Student: The target is the ribonuclease P protein component from Marinilabiliaceae, with this sequence: MHQSGFTFGKSEKLCRRKIIDQLFGKGNSFLAFPLKVQFLFTELPEDVPAQVMFSVSKRRFKRAVKRNLLKRRMREAFRLNKHQLHECAQSKSLQMAIAFIYIGDSILDYHTIEKGMKKALIKLTDEMKKNDTIQSRD

The starting minibinder is: QELDFEERMQQNYSSFREDMNYLREEEGFSLGEAARIAYIIGRIFAYREYDEAADEADDEADDEAKYEAIHREGYRRYLEEQ

Structure prediction before any mutation:
């Protein structure tokens, strides 16, 4: 048994301001408690299926240790469960930008965060399938 | 004439309603808990708390009052639809 493909490398980190602005300006979103998921299908500057950011509000969690703990839990949950999303994106030659935004009002445990992450990744995969047959509407 | 103002206000109310419906119907939160979570979500996006650069933005006293009014109106509309 092995866990290949469970890494989260530097090329998978969403950090380009232009892409982040597009993500929140024209991307779509949905809830998968305790996460709000913002996503946008767009070309990325790296050869990866997705670039991802993890966000925890500074106003809601003023201590950095708490924010970093939550970001670590979200990142670990993504890292361990991203395979299906990656395979779907690769088979469709799609790339996407994703933001996972923590919306819990307290520090939730890993299991609860992972359940939300799993729901989020399933929903994102479903969105990719819809993208095959979708035309833009304003 | 500012068509954008009307669209922005409508989007705010629609987002609150969708969040309340999800939190109540799919997650099973009480009315009060769902409203608290929906308030948190709206606040994060109103103040761009997902974006560290936005944290260096302007005096937010007027923005705070504006957000509270939008949230209160969205909650009022949600209750009317029940």

Tutor: Every structure and outcome here is computed rather than measured.

Student: The binder's Asp19 rests against the target's Leu31 and forms a salt bridge with its Lys36, while binder Asp58 has no steady contact. Does D19S/D58A improve or worsen predicted binding?

Tutor: It worsens it greatly, leaving no reliable docking position, so the starting design stays. Serine cannot make the salt bridge, a plausible cause, but this variant cannot separate the two mutations.

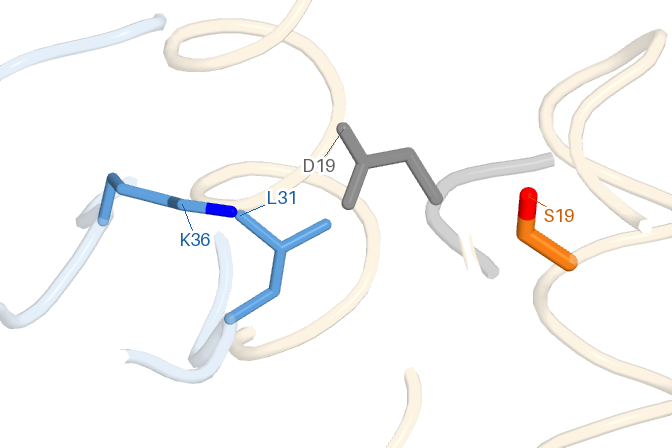
D19S near target Leu31 and Lys36, overlaid on the earlier pose, with the old side chain gray, the new one orange and target residues blue. Each close-up shows one of several predicted models, with close polar atoms joined by dashes; only those that persist from model to model count as bonds in the text.

Student: Tyr47, in the binder's second helix, has no lasting hold on the target. What happens with Y47Q?

Tutor: Binding probably deteriorates. Gln47 hydrogen-bonds to target Arg59, but binder Tyr50 loses contact with target Ile101. Whether that explains the decline is unclear, and we keep tyrosine.

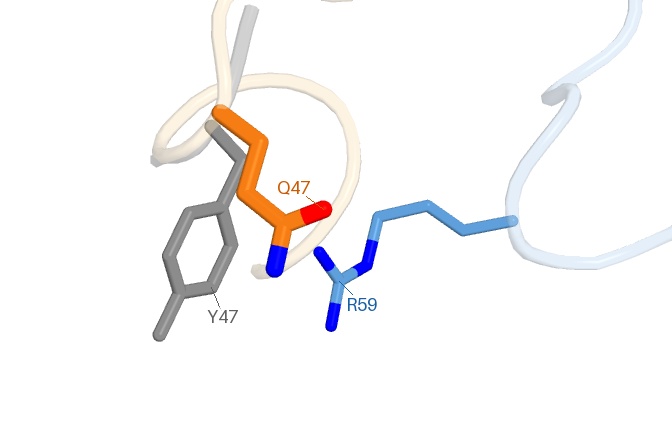
Y47Q beside target Arg59.

Student: Tyr50, in a binder loop, lies against the target's Phe24 and Ile101. Claim: Y50M and the best design so far bind about equally. True or false?

Tutor: False; the variant is predicted to bind far worse, with no trustworthy pose. Methionine is hydrophobic too, so this patch seems to need more, perhaps the broad, rigid face of a ring.

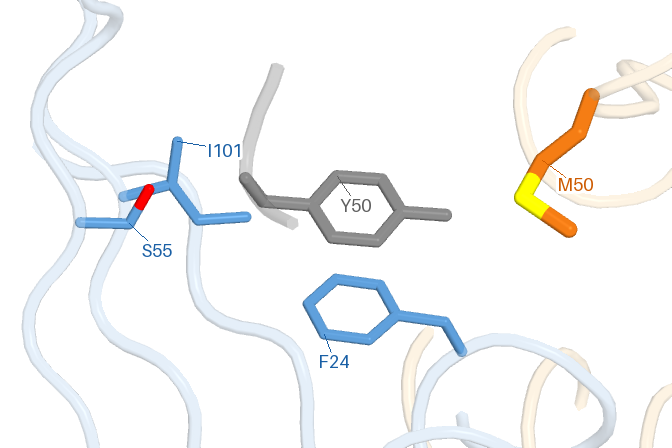
Y50M overlaid on the earlier pose, with target Phe24, Ser55 and Ile101.

Student: Gly74, in the binder's third helix, makes no steady target contact. Summarise the consequence of G74F.

Tutor: Enhanced binding is predicted, and this becomes the best design so far. Phe74 makes no steady contact either, though binder Leu23 now meets target Phe33, and binder Arg48 comes near the like-charged target Arg17. Replacing a flexible glycine may steady the helix or fill space within the binder, but that is an inference.

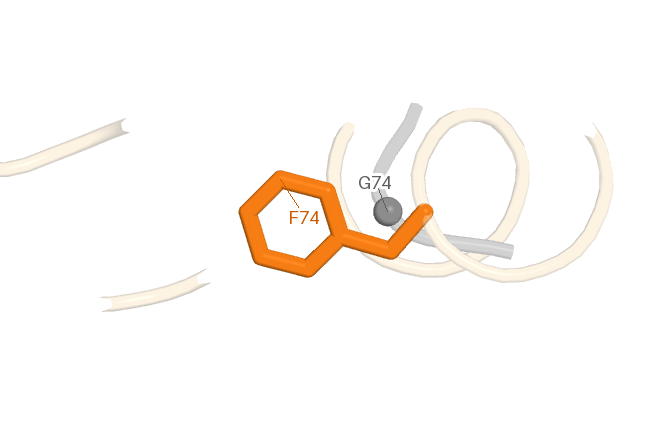
G74F, with no target residue close enough to draw.

Student: The binder's loop residue Glu49 hydrogen-bonds to target Ser57 and nestles against both Ser57 and Arg59. True or false: E49D would outperform the best design so far.

Tutor: False, the two are predicted to tie, so glutamate stays. Asp49 keeps those contacts and adds hydrogen bonds to the backbone of target Lys58 and Arg59, while binder Glu64 loses a salt bridge to Arg59. This basic loop appears to accept an acidic side chain of either length.

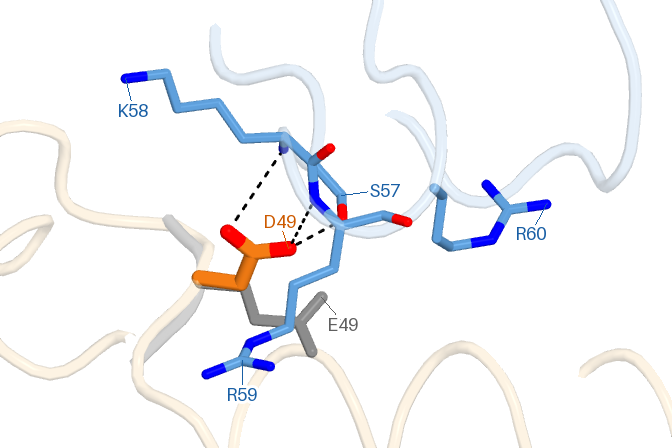
E49D with target Ser57, Lys58, Arg59 and Arg60.

Student: Does E49M, replacing that same partner of Ser57 and Arg59, improve or worsen binding?

Tutor: It worsens predicted binding sharply. Met49 gives up those contacts and only grazes target Phe24, Ser55 and Ile101, and binder Asp51 loses its salt bridge to target Arg17. Since aspartate is tolerated, the carboxylate is probably what holds this loop in place.

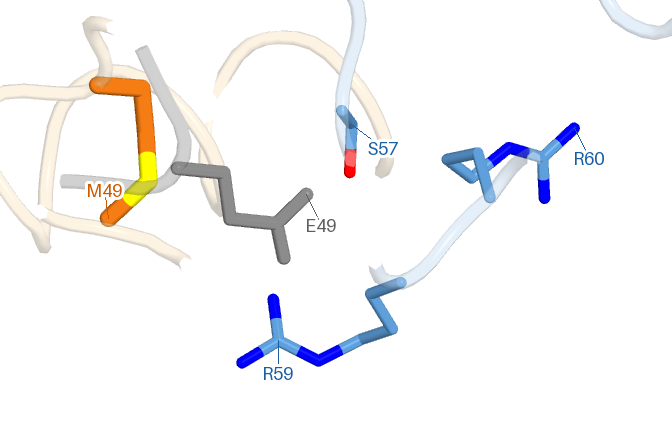
E49M with target Ser57, Arg59 and Arg60.

Student: Leu23, in the binder's first helix, touches target Leu31 and Phe33, and Ile44, in its second, touches target Ile101. What happens with L23Q/I44M?

Tutor: Binding probably deteriorates severely, and no convincing complex emerges. Glutamine brings a polar group to a hydrophobic surface, and methionine swaps a branched side chain for a floppy one. Either or both could be responsible.

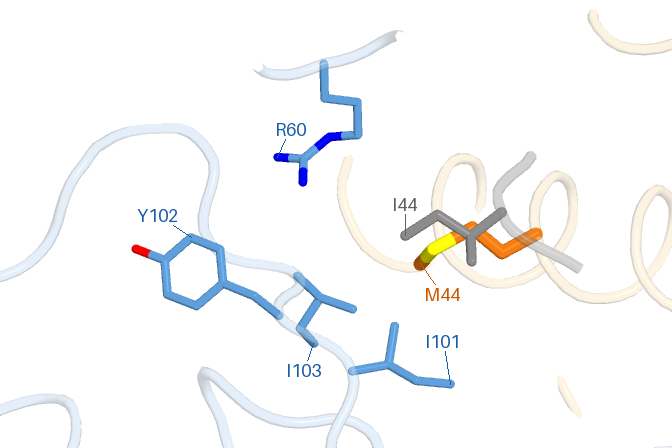
I44M overlaid on the earlier pose, with target Arg60, Ile101, Tyr102 and Ile103.

Student: Claim: L23R, changing only the leucine against Leu31 and Phe33, leaves binding about equal. True or false?

Tutor: False; predicted binding is far worse, again without a dependable pose. Burying a charge against those two hydrophobic residues would be costly. Both polar replacements fit the idea that position 23 needs a nonpolar side chain.

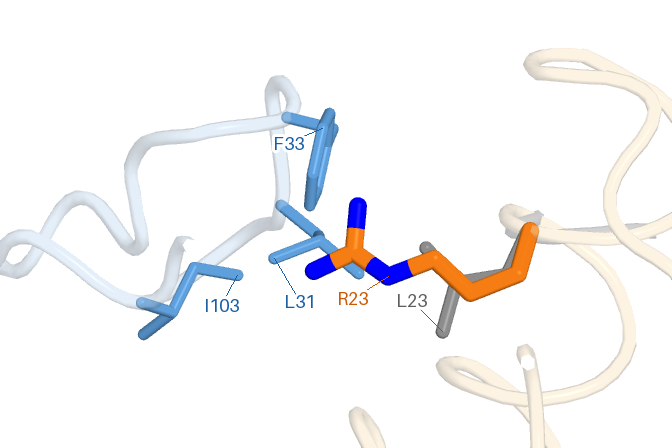
L23R overlaid on the earlier pose, with target Leu31, Phe33 and Ile103.

Student: Ile41, in the binder's second helix, sits against target Leu31, Lys36 and Ile103. Summarise the consequence of I41L.

Tutor: Greatly reduced binding is predicted. Leu41 still reaches Leu31 and Lys36 but misses Ile103. The binder also loses Asp19's salt bridge to Lys36 and Leu23's contact with Phe33, despite a new bridge from its Asp59 to target Arg59. Leucine has isoleucine's size but branches farther out, so shape seems to matter here.

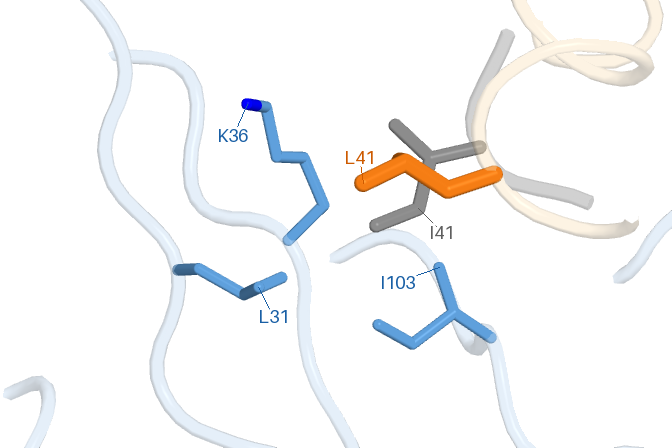
I41L with target Leu31, Lys36 and Ile103.

Student: Binder Asp4 has no steady contact, and Ile37, in the second helix, leans on target Phe33. True or false: D4S/I37Y would outperform the best design so far.

Tutor: True, it is predicted to, and both mutations are carried forward with G74F. Tyr37 keeps Phe33, extends across target Ile103, Gly104 and Asp105, and hydrogen-bonds to Asp105. Binder Ile40 gains Ile103 too. Ser4 makes no steady contact, so the larger ring with its hydroxyl is the likelier cause, though neither mutation is tested alone.

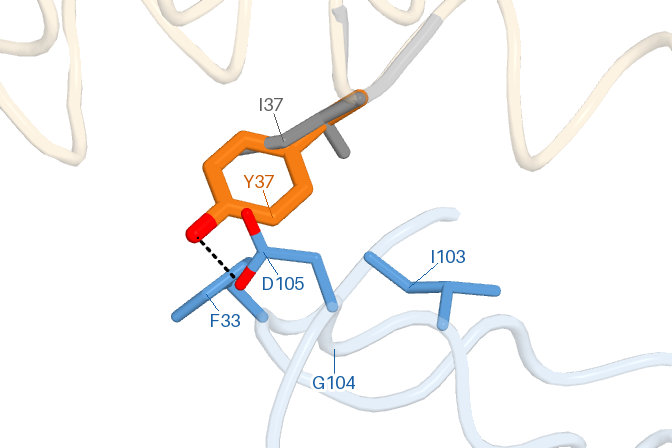
I37Y with target Phe33, Ile103, Gly104 and Asp105.

Student: Binder Ile40 now contacts target Arg60, Ile103 and Asp105, and Ile41 contacts Leu31, Lys36 and Ile103. Does I40N/I41Q improve or worsen binding?

Tutor: It worsens it considerably in the prediction. Asn40 hydrogen-bonds to Arg60 but leaves Ile103 and Asp105, Gln41 leaves Leu31, and binder Tyr22 stops packing against target Ala32 and Phe33. One hydrogen bond apparently cannot repay the lost hydrophobic packing, though each mutation's share is unknown.

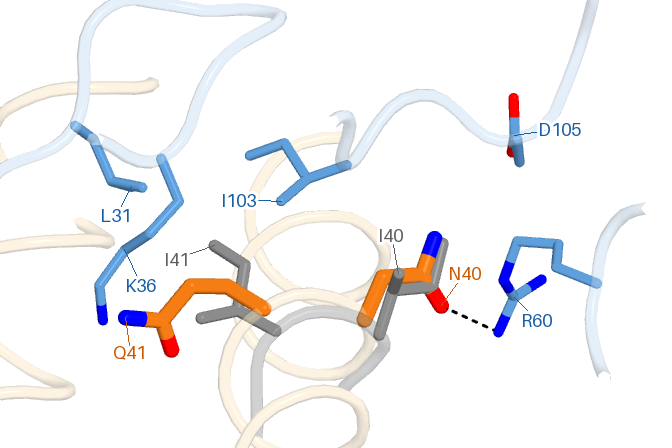
I40N/I41Q with target Leu31, Lys36, Arg60, Ile103 and Asp105.

Student: Binder Asp19 still touches Leu31 and pairs with Lys36. What happens with D19S alone?

Tutor: Binding probably deteriorates drastically, with no settled placement on the target. This mutation is therefore enough by itself, most likely because the short, neutral serine leaves Lys36 without its charged partner.

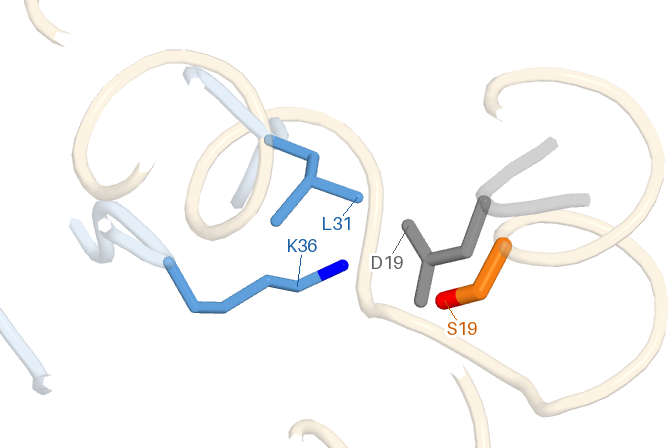
D19S overlaid on the earlier pose, with target Leu31 and Lys36.

Student: Gln10, in the binder's first helix, has no steady target contact. Claim: Q10E binds about as well as the best design so far. True or false?

Tutor: True, about equally in the prediction, and it is not kept. Glu10 finds no partner either, so extra negative charge here seems to offer little.

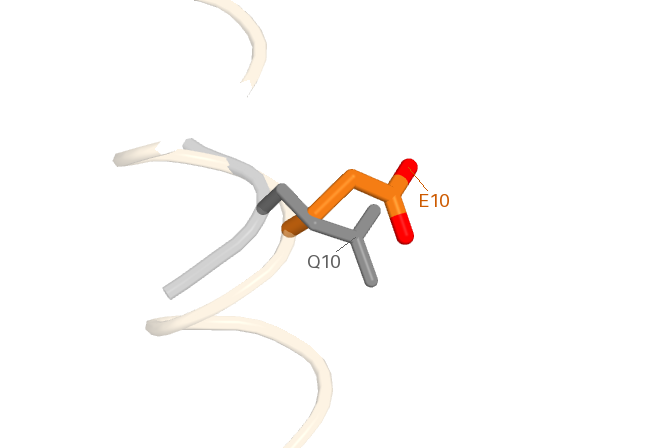
Q10E, with no target residue near enough to show.

Student: Binder Tyr47 now just brushes target Arg59, and Glu80, in the third helix, has no steady contact. Summarise the consequence of Y47N/E80A.

Tutor: Essentially unaltered binding is predicted, so neither is adopted. Asn47 settles against Arg59, and Ala80 stays free. Binder Glu60 and Asp63 gain salt bridges to target Lys62 and Arg59 respectively, while Tyr50 loses Ile101. That loss also accompanies Y47Q, so it is not a sufficient explanation for that variant's decline.

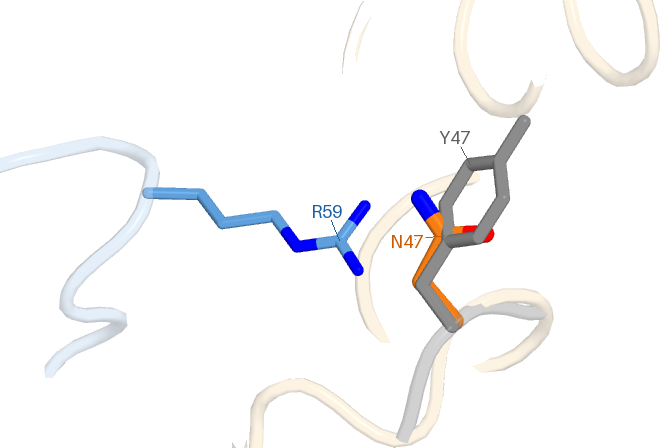
Y47N beside target Arg59.

Student: Take Gln10, with no steady contact, together with Tyr47, at the edge of Arg59. True or false: Q10E/Y47N would outperform the best design so far.

Tutor: False, a tie is expected, and neither is kept. Asn47 again lies against Arg59 and Glu10 remains unpaired. Position 47 seems not to need a ring, though the contacts do not say why asparagine fares differently from glutamine, which is tested in an earlier design.

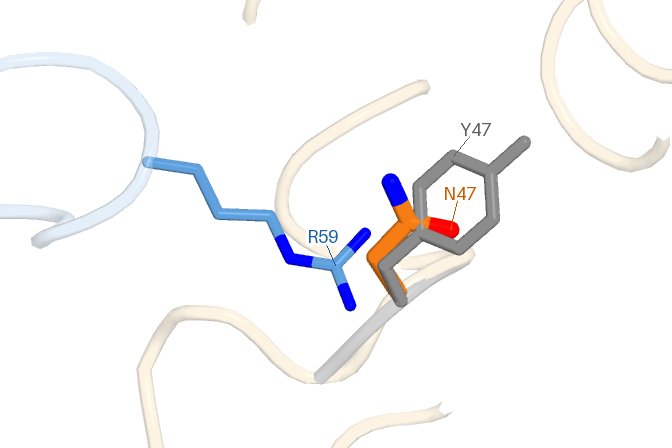
Y47N, from the Q10E/Y47N variant, beside target Arg59.

Student: Ser14, in the binder's first helix, makes no lasting target contact. Does S14N improve or worsen binding?

Tutor: Neither; it looks neutral in the prediction, and serine stays. Asn14 does not engage the target either, so this polar swap probably leaves the interface undisturbed.

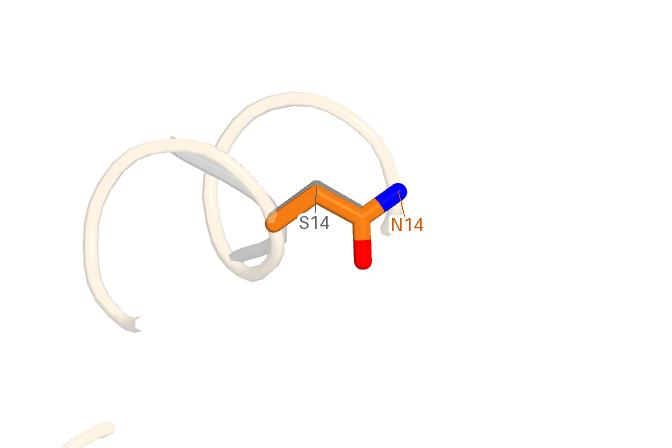
S14N, with no target residue close enough to draw.

Student: Gln11, in the same helix, also lacks a steady contact. What happens with Q11R?

Tutor: Binding probably stays level, and we keep glutamine. Arg11 makes no steady contact. Unlike at position 23, its charge presumably stays clear of the target.

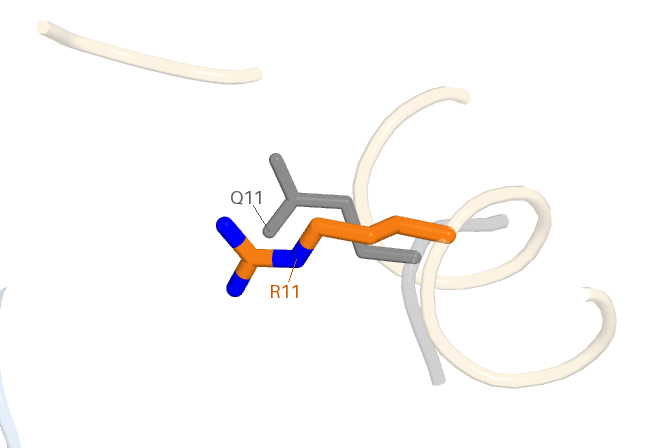
Q11R, with no target residue near enough to show.

Student: Binder Asp19 holds Leu31 and Lys36, and Asp58 has no steady partner. Claim: D19S/D58A, made on the best design so far, binds about equally. True or false?

Tutor: False; it is predicted to bind far worse, with no credible pose. That matches D19S alone, suggesting that the mutations gained since the start cannot replace the salt bridge.

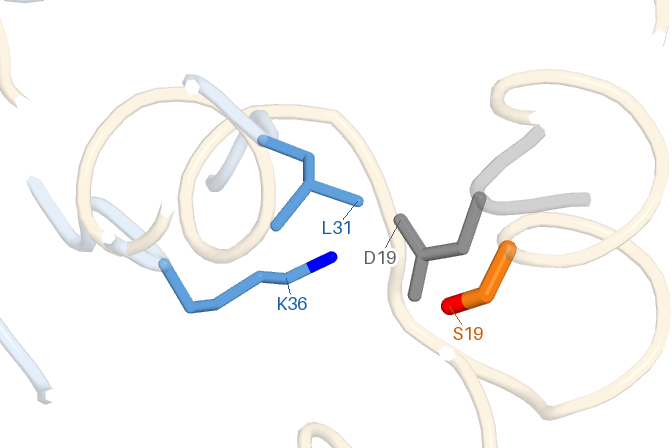
D19S, from the D19S/D58A variant, overlaid on the earlier pose with target Leu31 and Lys36.

Student: Neither Glu26, in the binder's first helix, nor its loop residue Asp58 touches the target steadily. Summarise the consequence of E26D/D58A.

Tutor: Binding is predicted to be about unaltered, so neither is retained. Asp26 stays unengaged and Ala58 skims target Arg59. Binder Asp55 and Glu60 gain salt bridges to target Arg59 and Lys62 respectively, while Glu49 and Tyr50 lose some packing. Asp58 looks dispensable, which again points to D19S as the problem in D19S/D58A.

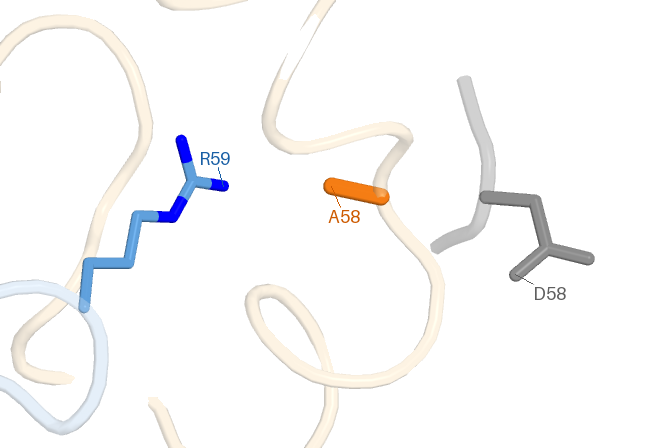
D58A beside target Arg59, with the old binder overlaid on the new pose.

Student: Which design is best overall?

Tutor: The one carrying D4S/I37Y/G74F, which has a confidently modelled interface and is predicted to bind far better than the start: QELSFEERMQQNYSSFREDMNYLREEEGFSLGEAARYAYIIGRIFAYREYDEAADEADDEADDEAKYEAIHREFYRRYLEEQ

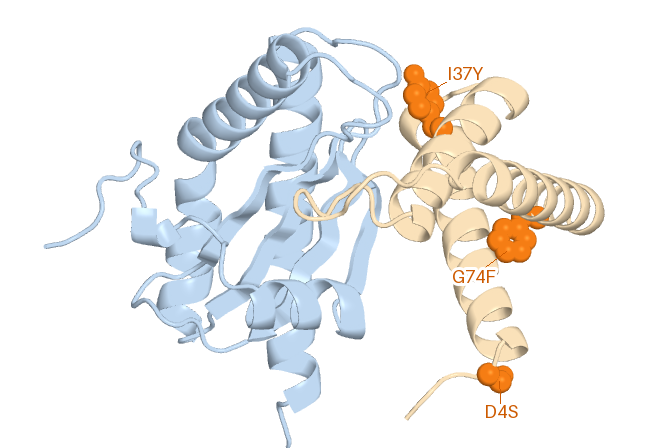
The final complex, with the target pale blue, the binder pale orange and the side chains that differ from the start as orange spheres.

Student: What does this target want from a binder?

Tutor: The predictions favor closely fitted hydrophobic packing over the target's Phe24, Leu31, Phe33, Ile101 and Ile103. On the binder, that means a nonpolar residue at 23, isoleucine at 41 and an aromatic ring at 50. Tyr22, Ile40, Ile44 and Phe45 also cover this surface, though none is tested alone. Tyrosine at 37 appears to extend it and add a hydrogen bond to target Asp105, while phenylalanine at 74 seems to help indirectly.

They also favor well-placed acidic residues: Asp19 against target Lys36, and glutamate or aspartate at 49 against target Ser57 and Arg59. Binder Glu27, Asp51 and Glu52 add untested salt bridges to target Lys119, Arg17 and Lys71 respectively.

They disfavor removing the acid at 19 or 49, putting polar groups into the hydrophobic patch, and assuming that hydrophobic residues are interchangeable, as I41L and Y50M illustrate. Polar swaps at 10, 11 and 14 make little predicted difference.